# Fitting a Minibinder to the Acidic Loop of Immunity Protein 51

A phenylalanine flanked by acidic residues marks one loop of immunity protein 51, from a Chitinophaga polymorphic toxin system. This protein is our target, and the binder is a 63-residue miniprotein with two helices.

Target sequence, possibly a single domain: MKTRLIEVPKDKEAEYALDYNEATEDQLIRIYLTSPEFIELWNIGFFNELNEMTGAMIDDFEDAKIVEKEDLENILDSDVFNMPVSNDILDRLKVLFQEALERGTGVYFFF

Starting binder: MTAAEREERDAANRPEMLERLEQLRRELIVQGRQLGSGSPAALKRFRITLIRYRALQARIAAQ

Predicted structure:
Amino acid sequence: MKTRLIEVPKDKEAEYALDYNEATEDQLIRIYLTSPEFIELWNIGFFNELNEMTGAMIDDFEDAKIVEKEDLENILDSDVFNMPVSNDILDRLKVLFQEALERGTGVYFFF
Amino acid sequence: MTAAEREERDAANRPEMLERLEQLRRELIVQGRQLGSGSPAALKRFRITLIRYRALQARIAAQ
């Protein structure tokens, strides 16, 4: 089973640890994407929209991040979370982006 | 993602990562042929694919 993980470090210390490959599980807010969830998000262009807005270059088999406050604000002000999906994944992802902005950290993609 | 999780993921994904690397290599050849047009869009596509290629290559090499 392929692991696809999206994470928000809980604070700046956790973000520093994640950047240096030293983070522990309790430092991170995590969403695992199932393969159907990933495929659906990919097909509707969710990740492409994020890449266009930020330059993050999110792709399968790559690690990426969105860490600039302005980028997080623009994403949360956009309609990207209103795209039609068959489940609640976009609602859950919106909460994750809100957590990153509130905590002053970023959203990290490990595909 | 923890360091242990990264190592496990990359080891499990190695065959697919190698296949993806080959796909990116082929795309670079196609896109490289289009650079003669001078199109800013063609250059942008080539640079993005090159960055992805090099990043994946480095990740495979770190195994």
């Amino acid at each position: 089973m392929k692991t696809r993980l999206i994470e928000v470090p809980k604070d700046k210390e956790a973000e520093y640890a994640l950047d240096y490959n030293e983070a522990t599980e309790d430092q991170l807010i995590r969403i695992y994407l199932t393969s159907p969830e990933f495929i659906e998000l990919w097909n509707i262009g969710f990740f492409n929209e994020l890449n266009e807005m930020t330059g993050a270059m999110i792709d399968d088999f790559e690690d990426a991040k969105i860490v600039e406050k302005e980028d997080l604000e623009n994403i949360l002000d956009s309609d990207v979370f209103n795209m039609p999906v068959s489940n609640d994944i976009l609602d859950r992802l919106k909460v994750l982006f809100q957590e990153a902005l509130e905590r002053g950290t970023g959203v990290y993609f490990f595909f | 993602m923890t360091a242990a999780e990264r190592e496990e993921r990359d080891a499990a994904n190695r065959p697919e990562m190698l296949e993806r690397l080959e796909q990116l290599r082929r795309e670079l050849i196609v896109q490289g042929r289009q650079l003669g047009s001078g199109s800013p869009a063609a250059l942008k596509r080539f640079r993005i694919t090159l960055i992805r290629y090099r990043a994946l290559q480095a990740r495979i090499a770190a195994q």

The phenylalanine is the target's Phe61, lying between Asp59 and Asp60 on one side and Glu62 and Asp63 on the other. All structures and binding outcomes here are computed, and none is measured in a laboratory. Each round makes changes to the template, meaning the best design so far, and only a variant that improves on it takes its place.

## Both helices and the acidic loop

Round 1 makes N13H/R59I. The binder's Asn13 rests against target Phe61, while its Arg59 hydrogen-bonds to the Phe61 backbone and forms a salt bridge with target Asp63. The variant's predicted affinity is far lower than the template's. No reliable bound arrangement emerges. Isoleucine cannot make a side-chain hydrogen bond and histidine may fit poorly beside the ring, so either could be responsible.

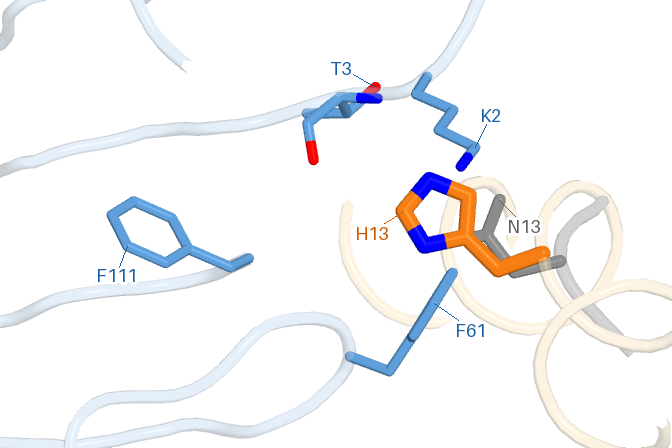
N13H, with the old side chain in gray, the new one in orange, and target Lys2, Thr3, Phe61 and Phe111 in blue. These views use one predicted model apiece and draw its polar contacts as dashes; the discussion ignores those that don't recur across predictions.

Round 2 tries E5Q/A12R in the first helix. Binder Glu5 pairs with target Arg30 but also sits near the like charges of target Glu7 and Glu25; binder Ala12 has no steady contact. The modelled hold on the target is looser. Gln5 only grazes Arg30, Arg12 hardly reaches the target's Met1, and binder Thr2 leaves target Thr24. The salt bridge may be worth more than the relief from repulsion.

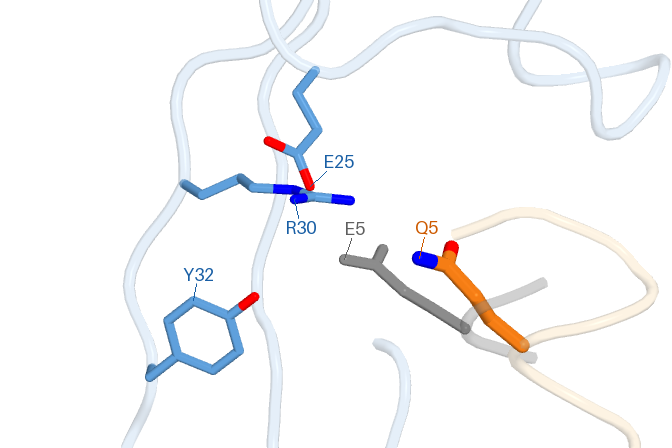
E5Q beside target Glu25, Arg30 and Tyr32.

Round 3 brings I48L/R59N to the second helix, where Ile48 lies against target Met57 and Arg59 engages target Phe61 and Asp63. This binder is predicted to be a stronger hit and becomes the template. Leu48 still meets Met57, although binder Ile51 slips away from it. Asn59 keeps the bond to the Phe61 backbone without the salt bridge, and binder Leu56 gains a backbone hydrogen bond with target Glu62. A shorter polar residue at 59 may let the helix settle against the loop, though Leu48 could also contribute.

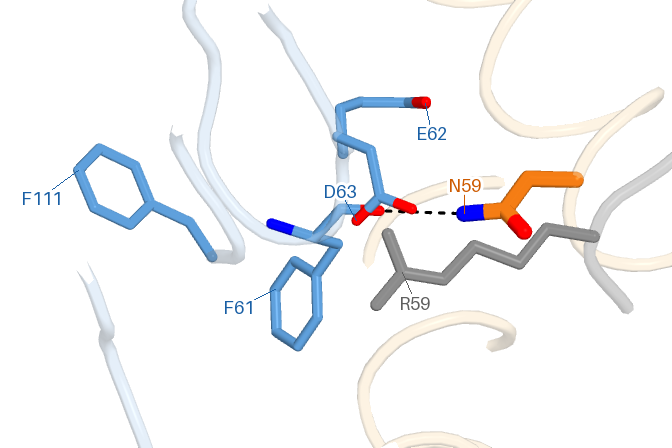
R59N beside target Phe61, Glu62, Asp63 and Phe111.

## Opposite the target's Met57 and Asp59

Round 4 tests R6Q/R52Y. Binder Arg6 hydrogen-bonds to target Asn21, pairs with Asp63 and leans on Phe110, while binder Arg52 lies along target Asp59 in a salt bridge. Computed affinity is far below the template's. The binder cannot be placed with confidence, plausibly because it loses positive charges that answer the acidic loop.

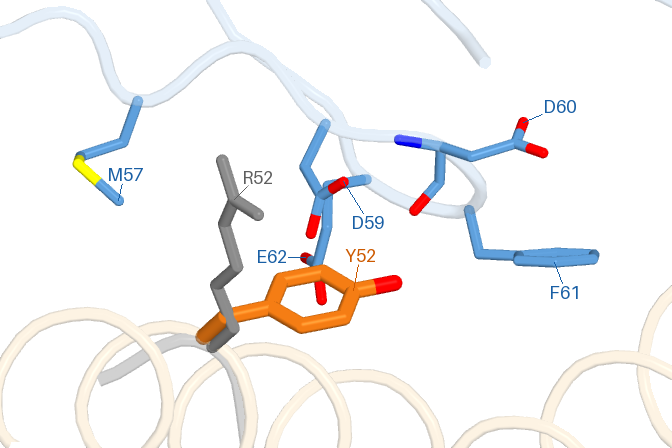
R52Y, overlaid on the template's pose, near target Met57, Asp59 and Glu62.

Round 5 combines L48I/R52M, altering the binder's contacts with target Met57 and Asp59, respectively. The predicted hold is much looser. Met52 nestles against both target residues and binder Ile51 returns to Met57, while Ile48 only brushes the target's Glu52. Methionine offers much of arginine's reach without its charge, which suggests that packing cannot replace this salt bridge. Reverting position 48 may add to the loss.

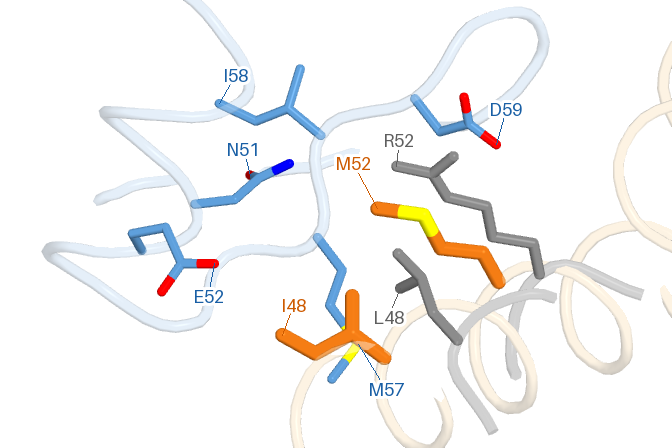
L48I/R52M near target Glu52, Met57 and Asp59.

Round 6 makes E16L/R52E. Binder Glu16 lies against target Phe61, and Arg52 is again the partner of target Asp59. The result is expected to be a far weaker hit than the template. There is no dependable complex to inspect, but a glutamate facing Asp59 would probably turn attraction into repulsion.

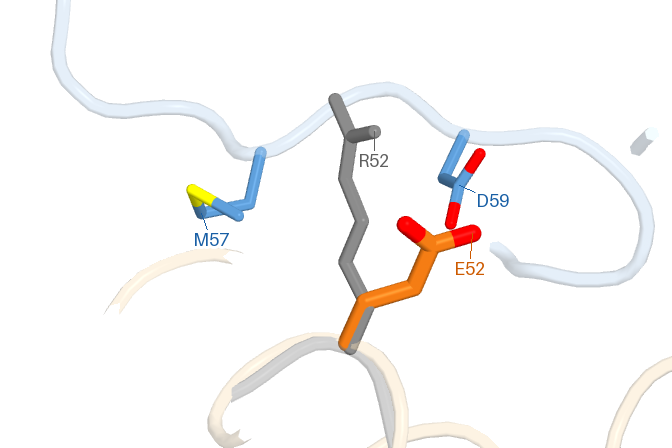
R52E, overlaid on the template's pose, with target Met57 and Asp59.

## The rim of the interface

Round 7 tries A3S/E16D. Binder Ala3 skims target Asn21, and binder Glu16 flanks target Phe61. Predicted affinity is similar, so the template stays. Ser3 and Asp16 reproduce the old contacts, suggesting that a small residue at 3 and a shorter acid at 16 leave the fit undisturbed.

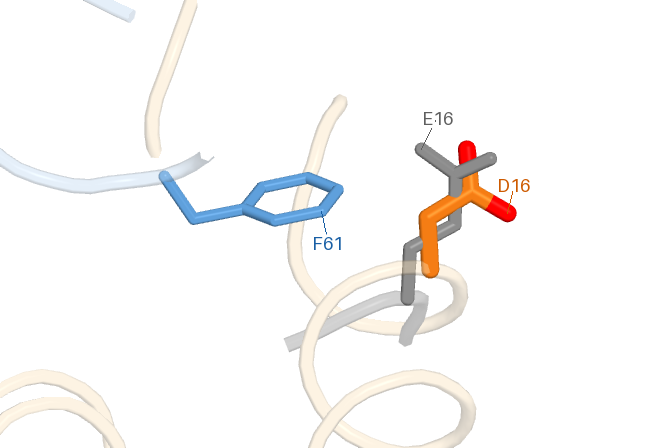
E16D next to target Phe61.

Round 8 introduces T2S/I51M. Binder Thr2 sits on target Thr24, while binder Ile51 makes only glancing contact with target Met57. The computed hold is looser. Met51 now packs against Met57, but Ser2 gives up Thr24 and scarcely reaches target Asn21, and binder Glu5 moves away from target Glu7. Threonine's methyl group may help seat the binder's N-terminus.

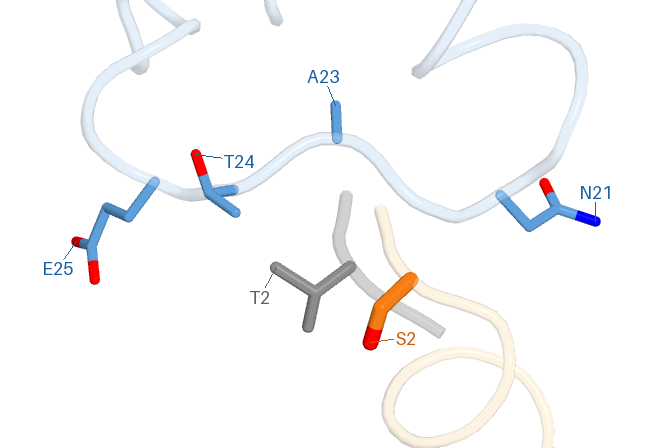
T2S among target Asn21, Ala23, Thr24 and Glu25.

## Around the target's Phe61 and Glu62

Round 9 makes L56S/N59S. Binder Leu56 has a backbone hydrogen bond with target Glu62, and binder Asn59 bonds to the backbone of target Phe61. This binder is modelled as a stronger hit, and both serines pass into the template. Ser56 keeps the backbone bond, and Ser59 now hydrogen-bonds to Glu62. On the first helix, Arg20 gains a salt bridge with Glu62 and a hydrogen bond to the backbone of target Asp60. Together, the smaller side chains seem to let Glu62 sit where both helices can reach it.

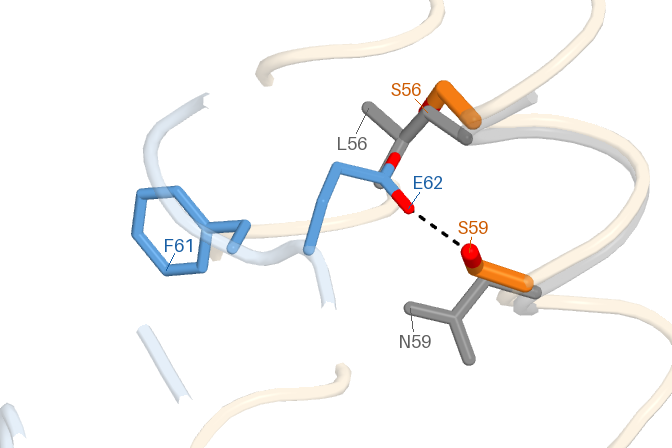
L56S/N59S beside target Phe61 and Glu62.

Round 10 tests N13A/A55F. Binder Asn13 touches target Phe61, and binder Ala55 just reaches target Glu62. The variant's predicted affinity is far lower than the new template's. Ala13 keeps little contact with the ring, Phe55 lies on target Met57, and binder Arg20 loses its bridge to Glu62. Removing support on one side of the loop and adding bulk on another probably disturbs its seating.

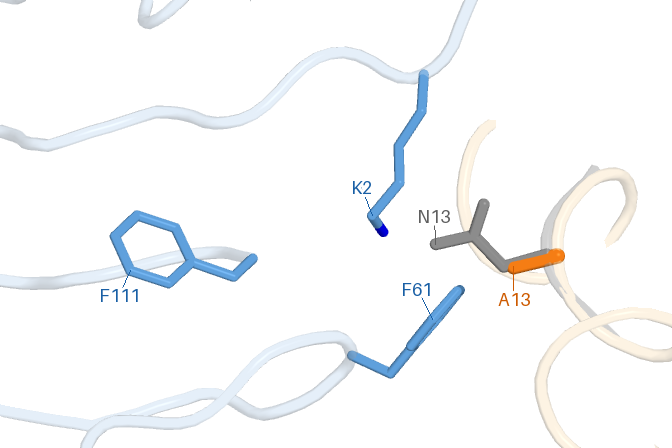
N13A with target Lys2, Phe61 and Phe111.

Round 11 tries A3N/M17W. Binder Ala3 lightly touches target Asn21, and binder Met17 presses on target Phe61. The modelled hold is much looser. Asn3 makes fuller contact with Asn21 and Trp17 still meets Phe61, yet the bridge from binder Arg20 to target Glu62 disappears again. A rigid indole may crowd a space that flexible methionine fills comfortably, so keeping a contact need not mean keeping the fit.

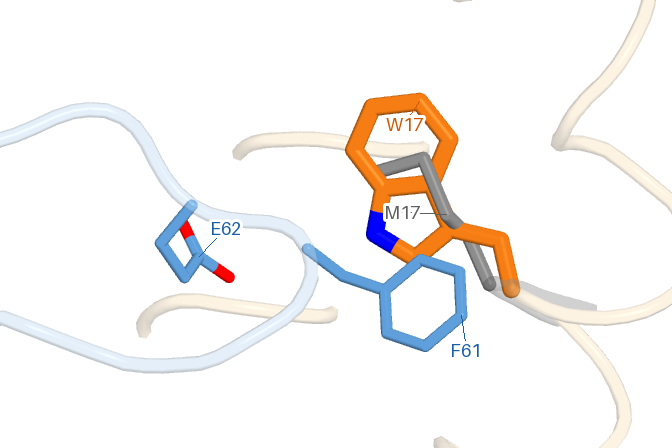
M17W beside target Phe61 and Glu62.

## The target's Asp63 and the neighboring strands

Round 12 makes R9H/E16M. Binder Arg9 forms a salt bridge with target Asp63, and binder Glu16 borders target Phe61. The prediction is a weaker hit than the template. New contacts do appear: His9 meets target Phe111, Met16 adds target Lys2, binder Asn13 bonds to Lys2 and the Phe111 backbone, and binder Arg6 leans on target Phe110. They apparently fail to repay the loss of Arg9's bridge and of the hydrogen bonds from Arg6 to target Asn21 and from binder Arg20 to the target's Asp60 backbone.

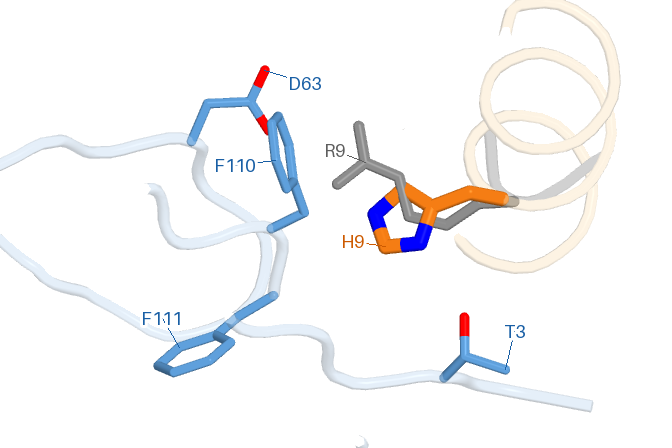
R9H near target Asp63, Phe110 and Phe111.

Round 13 introduces M1Y/R6K. Binder Met1 lies on target Leu5 and Phe110 and has a backbone hydrogen bond with Glu7; binder Arg6 engages target Asn21 and Asp63. Computed affinity is far lower. Tyr1 retains the packing but loses the bond, and Lys6 merely rests on Asn21. Binder Thr2 leaves target Thr24, although binder Ala3 gains a backbone bond with Asn21 and binder Arg9 reaches Phe110. Lysine may lack the reach and bonding geometry of arginine, and tyrosine may shift the terminus.

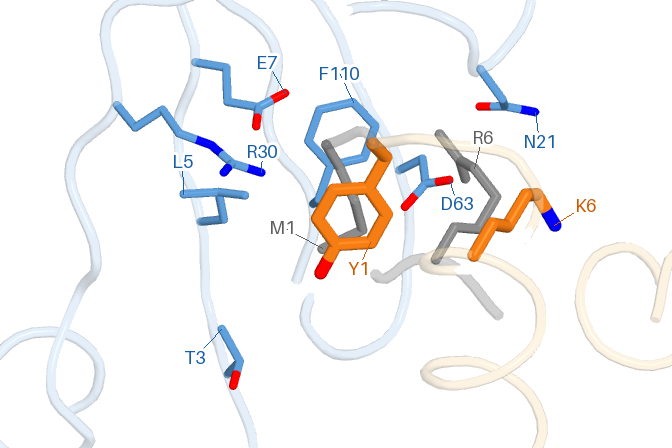
M1Y/R6K with target Leu5, Glu7, Asn21, Asp63 and Phe110.

Round 14 tests M1D/N13D, replacing the binder's contact with target Leu5 and Phe110 and one of its contacts with target Phe61. The hold is predicted to be far looser. No trustworthy placement results. Carboxylates are costly to bury against nonpolar groups, and extra negative charge probably suits this acidic surface poorly.

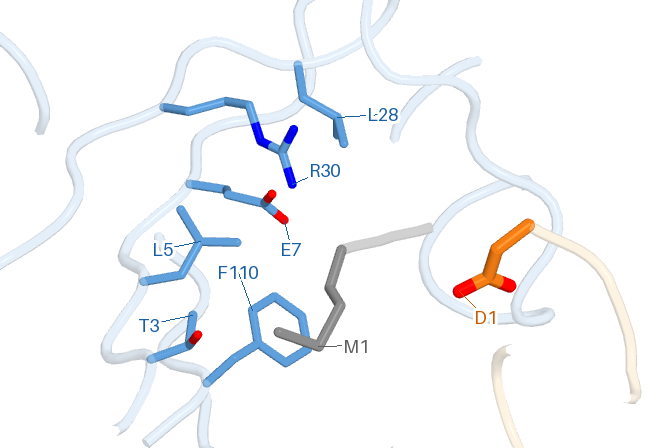
M1D near target Leu5, Glu7, Leu28 and Phe110.

## Across the loop and the strands

Round 15 makes R20H/A55E. Binder Arg20 bridges target Asp59 and Glu62, bonds to the Asp60 backbone and lies against Phe61; binder Ala55 grazes Glu62. This binder is expected to be a weaker hit. His20 keeps only the contact with Phe61, and Glu55 puts a negative charge close to Glu62. Both changes likely erode the charge match with the loop.

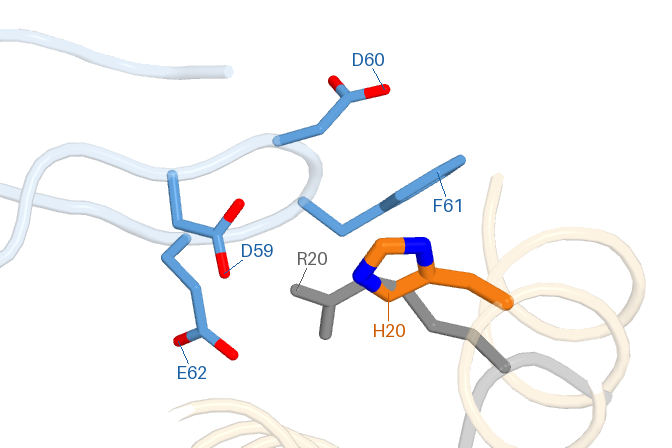
R20H facing target Asp59, Asp60, Phe61 and Glu62.

Round 16 tries M1W/E16F. Binder Met1 covers target Leu5 and Phe110, and binder Glu16 adjoins target Phe61. Modelled affinity falls far below the template's. The complex is too uncertain for contacts to explain why, although the large rings may be hard to accommodate even beside nonpolar partners.

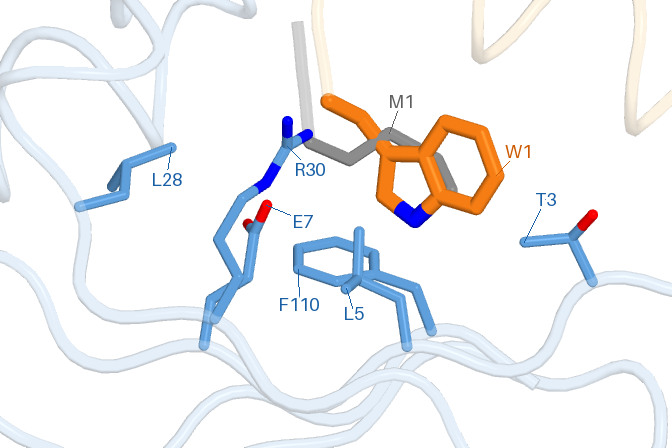
M1W near target Leu5, Leu28, Arg30 and Phe110.

Round 17 combines N13W/S56D. Binder Asn13 sits against target Phe61, and binder Ser56 makes its backbone bond with target Glu62. The computed hold is much looser. Without a credible bound structure, we can only infer that tryptophan crowds the ring, that aspartate repels Glu62, or both.

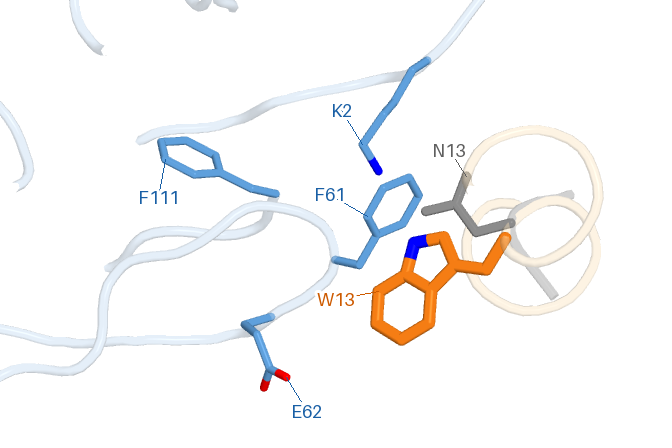
N13W with target Lys2, Phe61, Glu62 and Phe111.

Round 18 tests E5R/N13F. Binder Glu5 pairs with target Arg30 close to Glu7 and Glu25, and binder Asn13 contacts target Phe61. The variant is predicted to be a far weaker hit. Its position on the target is unresolved. Arginine might suit the nearby glutamates but would face Arg30, and phenylalanine may fit position 13 less well than asparagine.

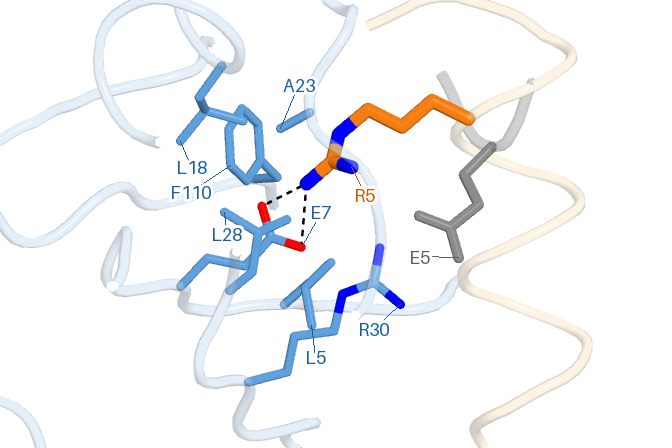
E5R near target Glu7, Leu28 and Arg30.

Round 19 makes R9Q/E16R. Binder Arg9 pairs with target Asp63, and binder Glu16 rests beside target Phe61. Predicted affinity is far lower than the template's. No convincing complex forms in the model. Glutamine cannot keep the salt bridge, and a positive charge farther along the helix appears to be no substitute.

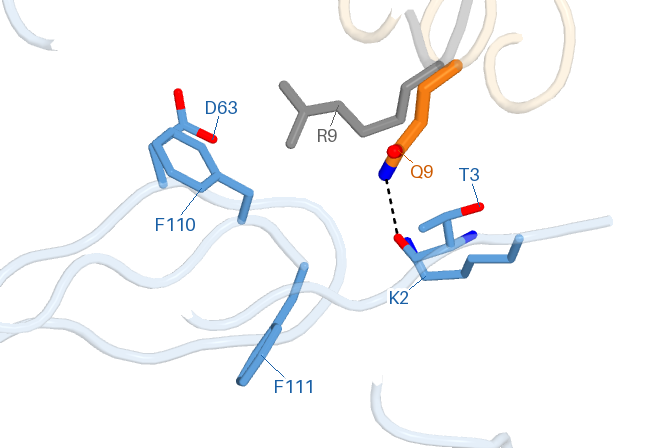
R9Q near target Asp63, Phe110 and Phe111.

## The whole interface

The best design is the template from round 9, which differs from the start by I48L/L56S/R59S. It is predicted to bind better than the starting binder, and its interface is modelled with confidence.

Final binder: MTAAEREERDAANRPEMLERLEQLRRELIVQGRQLGSGSPAALKRFRLTLIRYRASQASIAAQ

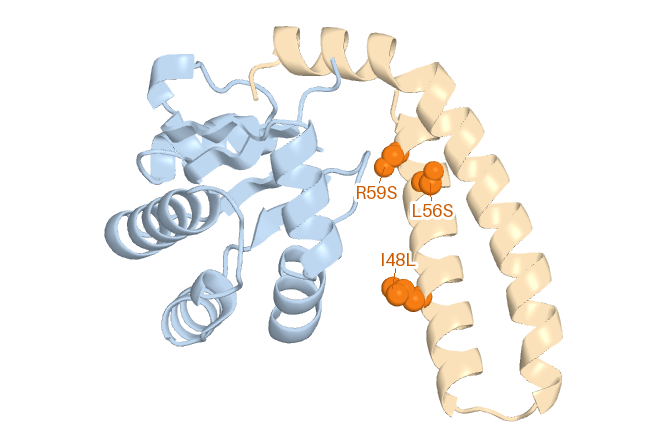
The final complex, with the target in pale blue, the binder in pale orange, and the I48L/L56S/R59S side chains as orange spheres.

The predictions favor a binder that surrounds the target's Phe61 with modestly sized or flexible side chains and meets the neighboring acids with arginine. On the binder, Asn13, Met17 and an acid at 16 line the ring. Arg6 and Arg9 pair with target Asp63, Arg52 with target Asp59, and Arg20 with both Asp59 and Glu62. Small polar residues at binder positions 56 and 59 suit the approach to Glu62. At the other end, binder Met1 supplies flexible nonpolar packing on the target's strands, supported by Thr2 against target Thr24 and Glu5 against target Arg30.

The predictions disfavor replacing those arginines or Asn13, placing large aromatics at binder positions 1, 16, 17 or 55, and adding acids at 1, 55 or 56. Because the changes come in pairs, each preference for a single position is an inference. Overall, the models favor keeping the salt bridges and hydrogen bonds around the acidic loop over trading them for extra packing.